A tryptophan, set among the beta strands of the target, is the landmark of this binding site. The target is a NigD-like C-terminal beta sandwich domain-containing protein from unclassified Bacteroidota, possibly just one domain of it, and the binder is a 66-residue minibinder. All structures and outcomes here are model predictions, not experimental results.

Target sequence: MTVSCHKPKLVGEFYLTAKTKALNPFSGYEKLTFKDDTAPDEILLGDARINNIIKAYIGDESGDFVLWEQDYSRFVNDQYEINITLSTYLEEPYLSIHFRDLVDGYTIYSGFKIRDDSIIGRFYDSILIHQVWYHHIYYDTMKYQTHPFPADIQRFPVKSYYSVTSGVVKIDFSDDSSLELDKIEWTQ

Starting binder: MKFRLLIGEYRVRFEILDDDEDDDDFDYIVESEDGITVDDLVYEFGFDSVDDLARFGKLLYRRYGR

This is the structural model for those sequences.
């Protein structure tokens, strides 16, 4: 019988800076109204801004571990959930946007690497979205998180548009329709 | 390479079950607390997928293991 005598050690710490956390502009209780070209408006309510330090154990039986940080806001109604998450995926910070359809049962996502407290990604210098000119809007194609992805989904997100001052400003769907941010009711 | 992934509140545990060197194919077994799905935990932790979480565990083992 062989017994390991190694005392567990903290071998890495990966935290977010305050400037990186500010890339998500929300306090966590905002009310977001999106216009839908093909349906009634979608109103999503924020339910908190949460910060977690998460322990991940190394798989070599040593008990050694890293600590990493997650900071997120979540906006939800009875059909959709949008989650904006900042995390320190070992090594570099990352911003994820998760779009969940609670009725059709799928999650689809986009995301950006962060370097020097700034998003690394493609962006529009300016773009008109629902009668508002936005500047420096990051965008990304969306990918399935759910495995397997439901076979009968006819309309699903394909592109996200992100503002470091207004959050998700637009989601394009596979049928050429869109959700476009109409209003943010900020919490003071 | 085979992993066991235990996902719980504020922690993730990776356990190597089959330490085959340089194996790019790997399997994993994922466990979570009762009443919580693995997909919900992956979402809650901000990983893009279960595969990314497993890849994270493999990278941690290679970087900090041994």
């Amino acid at each position: 019988m062989t017994v390991s005598c190694h005392k567990p050690k903290l071998v890495g710490e990966f935290y977010l800076t305050a400037k990186t956390k500010a890339l998500n502009p929300f306090s966590g209780y905002e009310k977001l109204t999106f216009k839908d070209d093909t349906a009634p408006d979608e109103i999503l309510l924020g339910d908190a801004r949460i910060n977690n330090i998460i322990k991940a154990y190394i798989g070599d039986e040593s008990g050694d571990f890293v600590l990493w940080e997650q900071d997120y806001s979540r906006f939800v109604n009875d059909q959709y959930e949008i989650n904006i998450t900042l995390s320190t995926y070992l090594e570099e910070p990352y911003l994820s946007i998760h779009f969940r359809d609670l009725v059709d049962g799928y999650t689809i996502y986009s995301g950006f690497k962060i370097r020097d407290d700034s998003i690394i990604g493609r962006f529009y210098d300016s773009i008109l979205i629902h009668q508002v000119w936005y500047h420096h809007i990051y965008y990304d194609t969306m990918k399935y998180q759910t495995h397997p992805f439901p076979a009968d989904i006819q309309r699903f997100p394909v592109k996200s548009y992100y503002s470091v001052t207004s959050g998700v400003v637009k989601i394009d769907f596979s049928d050429d329709s869109s959700l476009e941010l109409d209003k943010i009711e900020w919490t003071q | 390479m085979k992993f066991r992934l235990l996902i719980g509140e504020y922690r993730v545990r990776f356990e190597i079950l089959d330490d085959d060197e340089d194996d790019d194919d790997f399997d994993y077994i994922v466990e979570s607390e009762d009443g919580i799905t693995v997909d919900d935990l992956v979402y809650e932790f901000g990983f893009d997928s279960v595969d990314d979480l497993a890849r994270f565990g493999k990278l941690l083992y290679r970087r900090y293991g041994r």

The tryptophan is target Trp68, initially contacted by binder Phe45, Phe47 and Phe56. Every edit is to the binder, and each trial is compared with the current lead, beginning with the starting design.

## Trial 1: positions 11, 15 and 46

Arg11Gln and Glu15Asp alter strand 2 residues that graze target Ile54, Lys55, Tyr57 and Gly59. Gly46Ala adds a methyl to a loop lying close to target Gln70 and Thr85. In silico, these edits should sharply lower affinity. The variant has no reliable placement, so contacts cannot identify the cause, though alanine may crowd the loop.

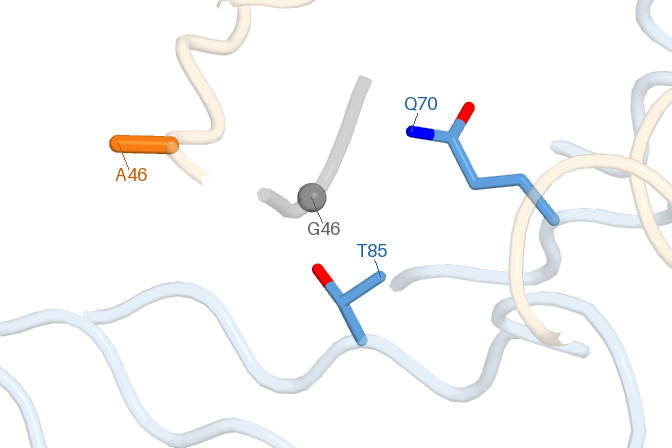
Gly46Ala, overlaid on the earlier pose near target Gln70 and Thr85, with the old side chain gray, the new orange and target residues blue. The close-ups each come from a single predicted structure, whose polar contacts are dashed; the discussion ignores those that don't recur across predictions.

## Trial 2: positions 39 and 40

Asp39Val and Asp40Gly remove two acids from helix 1. Asp39 brushes target Arg100, and Asp40 forms a salt bridge with it. My guess is that the pair greatly weakens binding. No dependable pose emerges. Losing the charge partner could matter, as could glycine's tendency to loosen helices.

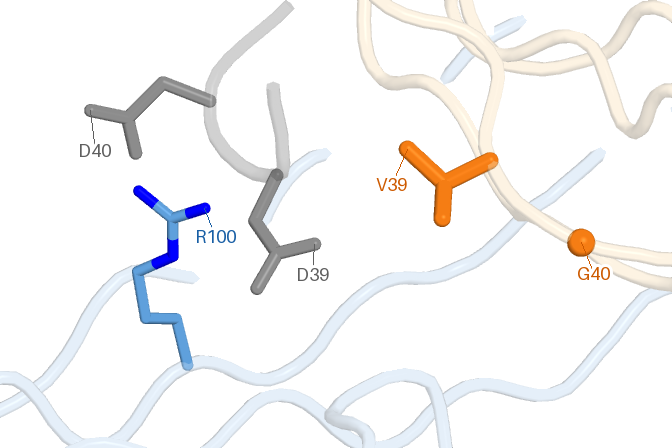
Asp39Val and Asp40Gly, overlaid on the earlier pose beside target Arg100.

## Trial 3: positions 14, 15 and 63

Phe14Met and Glu15Leu change strand 2 residues that skim the target between Ala56 and Gly59. Arg63Ala removes helix 2's salt bridge to target Glu91. Under these edits, predicted binding is much worse. The model cannot settle the complex. The missing bridge is one candidate cause, but the strand edits may also disturb the fold.

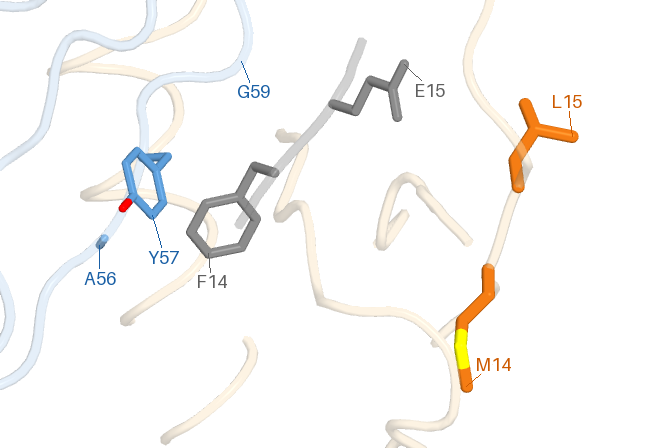
Phe14Met and Glu15Leu, overlaid on the earlier pose near target Ala56, Tyr57 and Gly59.

## Trial 4: positions 56 and 63

Phe56Tyr adds a hydroxyl to a helix 2 ring resting against target Ala56, Trp68 and Leu90, while Arg63Ala again removes the bridge to target Glu91. The predicted verdict on this pair: probable severe impairment. The pose is uncertain. Burying a hydroxyl among nonpolar groups is often costly, but that cannot be separated from losing the arginine.

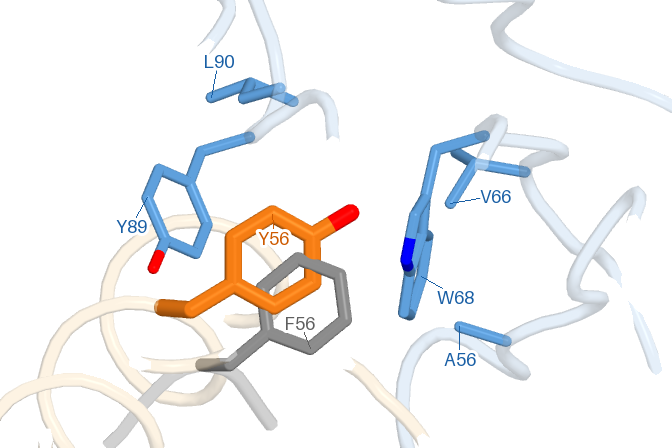
Phe56Tyr among target Ala56, Val66, Trp68, Tyr89 and Leu90.

## Trial 5: positions 10 and 49

Tyr10Asn replaces a strand 2 residue that leans on target Asn52 and pairs its backbone with target Lys55. Ser49Gly trims a loop residue just reaching target Gln145. In silico, the edits should lower affinity. No trustworthy placement results. Asparagine suits strands less well than tyrosine, and glycine adds flexibility, so either might unsettle the interface.

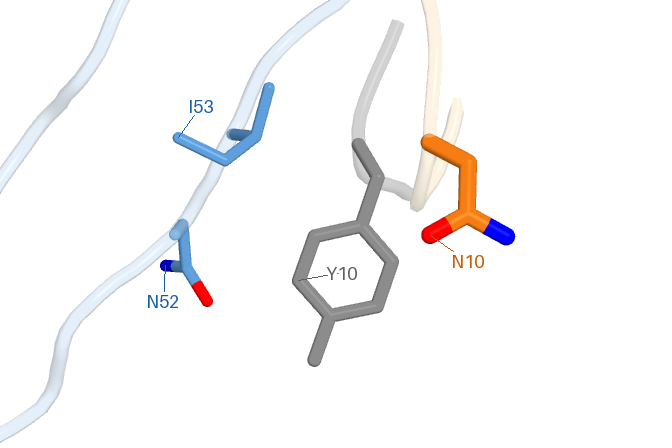
Tyr10Asn, overlaid on the earlier pose near target Asn52 and Ile53.

## Trial 6: positions 12, 43 and 60

Val12Trp enlarges a strand 2 residue whose backbone pairs with target Lys55 and Tyr57. Tyr43Leu removes a helix 1 ring that hydrogen-bonds to target Glu81 and lies against Asn83, His98, Arg100 and Thr107. Leu60Gln makes helix 2's contact with target Ile58 and Val66 polar. My guess is that binding weakens drastically. With no credible pose and separate patches disturbed, the blame cannot be assigned.

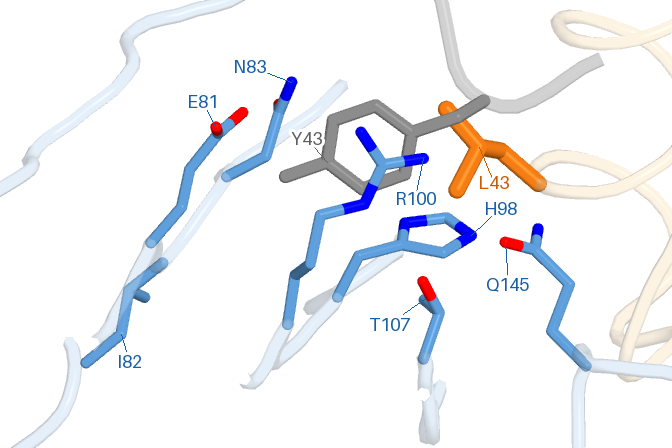
Tyr43Leu, overlaid on the earlier pose near target Glu81, Asn83, His98, Arg100 and Thr107.

## Trial 7: positions 45 and 65

Phe45Ile replaces a helix 1 ring touching target Ile54 and Trp68, at a position whose backbone bonds to Gln70. Gly65Pro stiffens the tail near target Ile58 and Asp60. Under these edits, expected binding is worse. The complex is not reliably modelled. Isoleucine may cover less surface than the ring, or proline may strain the tail.

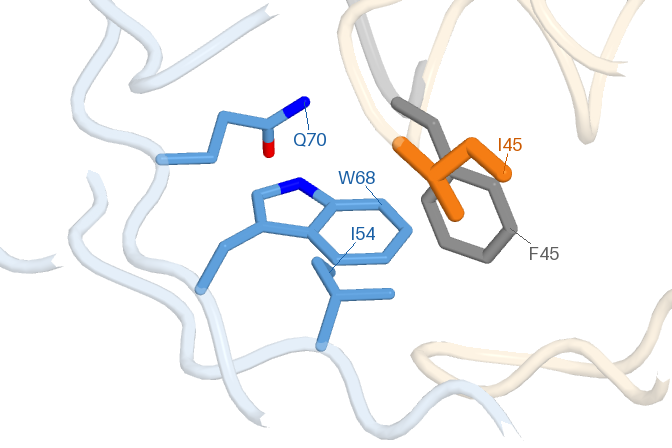
Phe45Ile beside target Ile54, Trp68 and Gln70.

## Trial 8: positions 4, 5 and 6

Arg4Val, Leu5Met and Leu6Ile rewrite part of strand 1, where none of the old residues holds a steady target contact. The predicted verdict: probable large improvement. This variant becomes the current lead, and all three edits carry forward.

Binder Val4 and Ile6 now form backbone hydrogen bonds with target Gly59 and Tyr57, respectively. Ile6 also rests against target Tyr57, Asp60 and Glu61, and Met5 meets Ile58. Binder Arg11 gains a salt bridge to target Glu61, and Tyr61 reaches target Ile58 as Leu60 and Tyr64 leave it. Valine and isoleucine branch at the beta carbon and favor extended backbones, which plausibly helps strand 1 join the target's sheet. No edit can be credited alone.

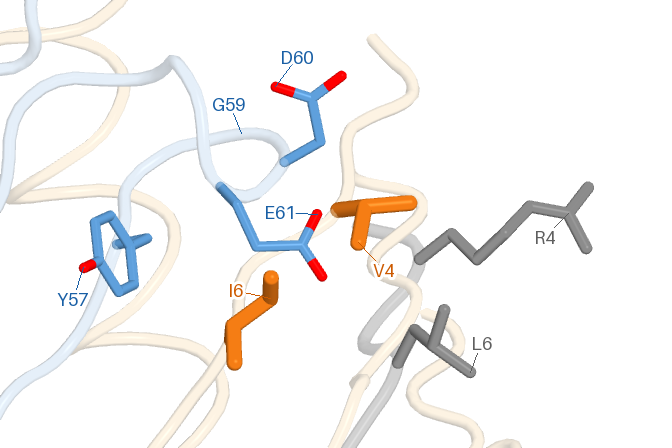
Leu6Ile and Arg4Val beside target Tyr57, Gly59, Asp60 and Glu61, with the old binder overlaid on the new pose.

## Trial 9: positions 6 and 47

Ile6Val shortens the strand 1 residue lying on target Tyr57, Asp60 and Glu61. Phe47Leu removes a loop ring touching target Trp68 and Tyr89. In silico, the pair should reduce affinity. Val6 keeps its backbone pairing but loses target Asp60, while Leu47 keeps target Tyr89 but loses Trp68. The smaller side chains probably fill the interface less well, despite some new contacts elsewhere.

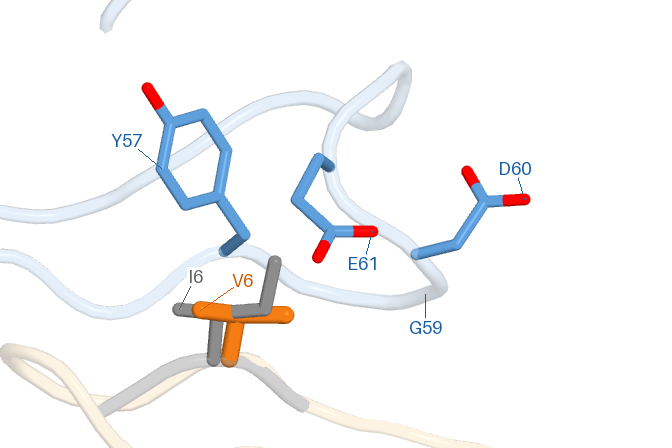
Ile6Val beside target Tyr57, Gly59, Asp60 and Glu61.

## Trial 10: positions 46 and 63

Gly46Trp puts a bulky ring where the loop skims target Gln70, Thr85 and Tyr89. Arg63Lys keeps the positive charge that pairs with target Glu91 but shortens its reach. My guess is that binding becomes far weaker. No convincing pose is found. Tryptophan may not fit, and lysine may not reproduce arginine's hydrogen-bonding geometry.

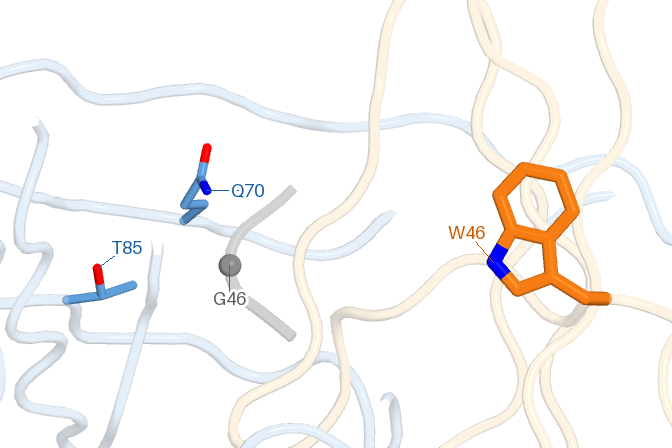
Gly46Trp, overlaid on the earlier pose near target Gln70 and Thr85.

## Trial 11: positions 11, 39 and 59

Arg11Leu removes the salt bridge to target Glu61. Asp39Asn neutralizes a residue that now hydrogen-bonds to target His147, and Leu59Phe enlarges a helix 2 residue touching target Glu91. Under these edits, modelled binding is worse. Leu11 holds no steady contact, Asn39 touches target Thr146 and bonds to the His147 backbone, and Phe59 stays against Glu91. The lost bridge is a plausible cause, though backbone bonds also shift elsewhere.

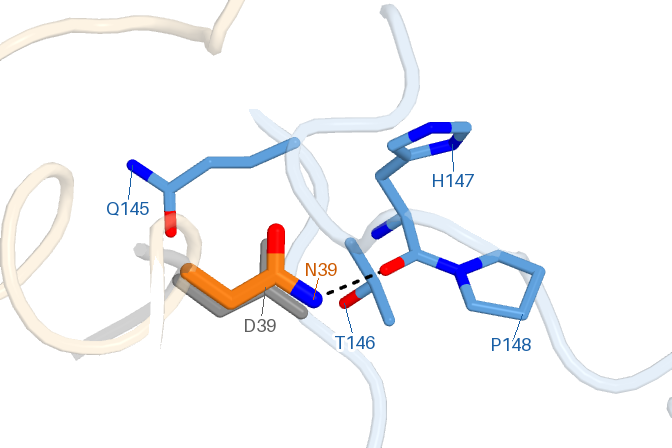
Asp39Asn beside target Gln145, Thr146, His147 and Pro148.

## Trial 12: positions 46, 55 and 64

Gly46Ser adds a small polar group near target Gln70 and Thr85. In helix 2, Arg55Tyr replaces a residue grazing target Leu90, and Tyr64Leu removes a ring lying on target Val11 and Val66. The predicted verdict: probable major impairment.

Ser46 hydrogen-bonds to target Gln70, Tyr55 meets Leu90, and Leu64 moves to target Tyr57, Ile58 and Asp64. However, the pose shifts, and binder Met5 and Ile6 lose contacts. The new interactions seem to come at the expense of strand 1's fit.

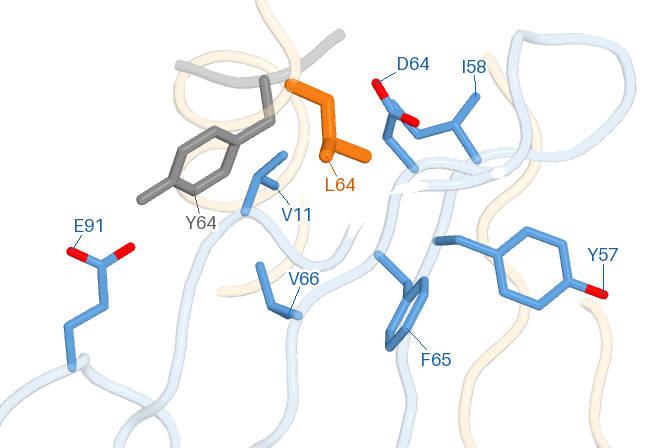
Tyr64Leu with target Val11, Tyr57, Ile58, Asp64 and Val66.

## Trial 13: positions 39 and 43

Asp39Asn again alters the partner of target His147. Tyr43Trp enlarges a ring that hydrogen-bonds to target Glu81 and Asn83 and lies against Arg100. In silico, the pair should raise affinity. It becomes the current lead, and both edits carry forward.

Asn39 touches target Thr146. Trp43 gives up the tyrosine's hydrogen bonds but spreads across target Glu81, His98, Phe99, Arg100 and Thr107. Nearby, binder Asp48 gains a hydrogen bond to target His98. The indole's broader face probably suits this patch, although neither edit is tested alone.

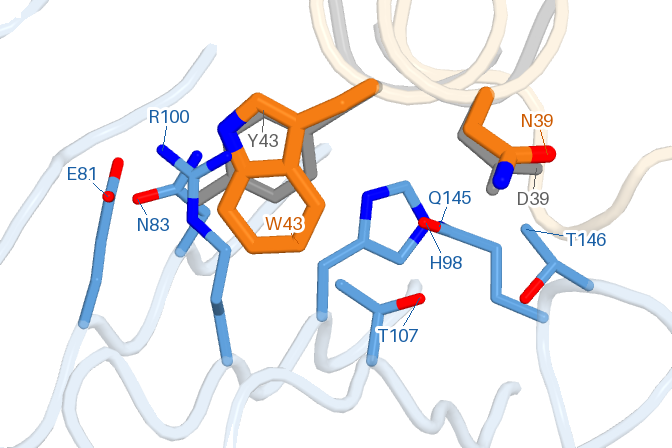
Tyr43Trp and Asp39Asn near target Glu81, His98, Arg100, Thr107 and Thr146.

## Trial 14: positions 5 and 56

Met5Tyr replaces a flexible strand 1 side chain touching target Tyr57 and Ile58. Phe56Val shrinks the residue lying against target Ala56, Trp68 and Tyr89. My guess is that these edits weaken binding considerably. Tyr5 retains only target Ile58, while Val56 touches target Tyr89 and Leu90 but reaches neither Ala56 nor Trp68. Valine likely leaves a gap in the hydrophobic center, and the rigid tyrosine may add to the cost.

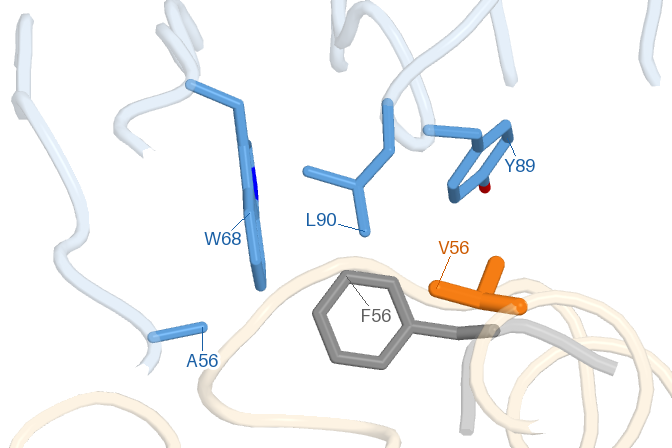
Phe56Val near target Ala56, Trp68, Tyr89 and Leu90.

## Trial 15: positions 43 and 48

Trp43Glu swaps the broad ring over target His98 and Arg100 for an acid. Asp48Pro removes a loop carboxylate that hydrogen-bonds to target Ser96 and His98. Under these edits, predicted binding is worse. Glu43 forms a salt bridge with target Arg100 but loses the ring's other contacts. Pro48 nestles against target Tyr89, Tyr94 and Tyr109 without the side-chain hydrogen bonds. The gains apparently do not repay the losses.

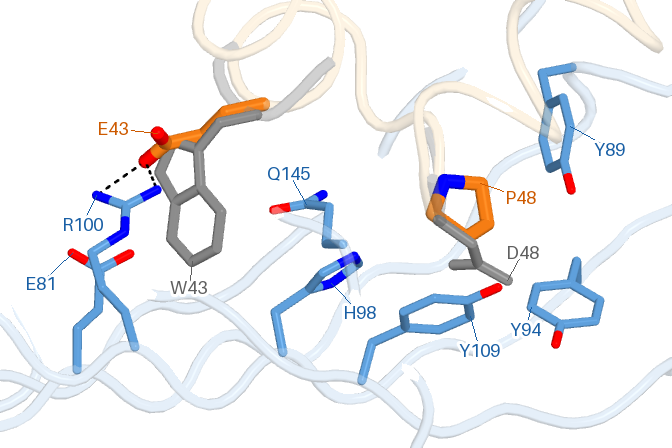
Asp48Pro and Trp43Glu near target Glu81, Tyr89, Tyr94, His98, Arg100 and Tyr109.

## Trial 16: positions 11 and 45

Arg11Tyr removes the charge paired with target Glu61, and Phe45Leu replaces the ring resting on target Ile54. The predicted verdict: probable steep impairment. The variant lacks a dependable pose, so contacts offer no explanation. Losing either the bridge or the flat ring could contribute.

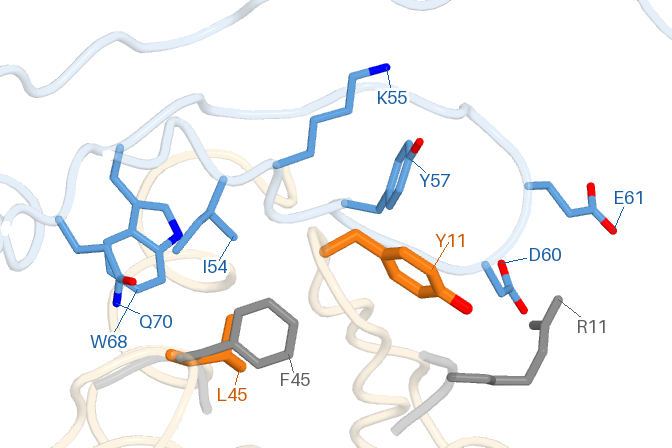
Phe45Leu and Arg11Tyr near target Ile54, Tyr57, Glu61, Trp68 and Gln70.

## What this target wants

The best design comes from trial 13 and carries Arg4Val, Leu5Met, Leu6Ile, Asp39Asn and Tyr43Trp. Its interface is confidently modelled, and its predicted binding is far better than the starting design's.

Final binder: MKFVMIIGEYRVRFEILDDDEDDDDFDYIVESEDGITVNDLVWEFGFDSVDDLARFGKLLYRRYGR

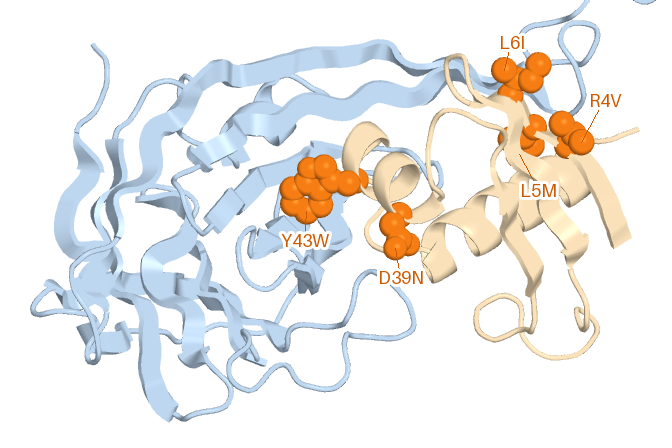
The final complex, with the target pale blue, the binder pale orange and the side chains changed from the start as orange spheres.

The predictions favor a binder strand that pairs with target Lys55, Tyr57 and Gly59, using beta-branched residues at binder positions 4 and 6 with methionine between them. They favor phenylalanines at 47 and 56 against target Trp68 and Tyr89, another at 45 on target Ile54, and a broad aromatic at 43 across target His98 and Arg100, with tryptophan accompanied by Asn39. Binder Leu60 and Tyr64 cover the nonpolar patch at target Ile58 and Val66.

Around these, the favored polar anchors are binder Arg11 for target Glu61, Arg63 for target Glu91, and Asp48 for target Ser96 and His98. The predictions argue against shrinking the interface rings, replacing those anchors or giving Gly46 a side chain. Because every trial combines edits, these preferences are firmer as a pattern than for any single position.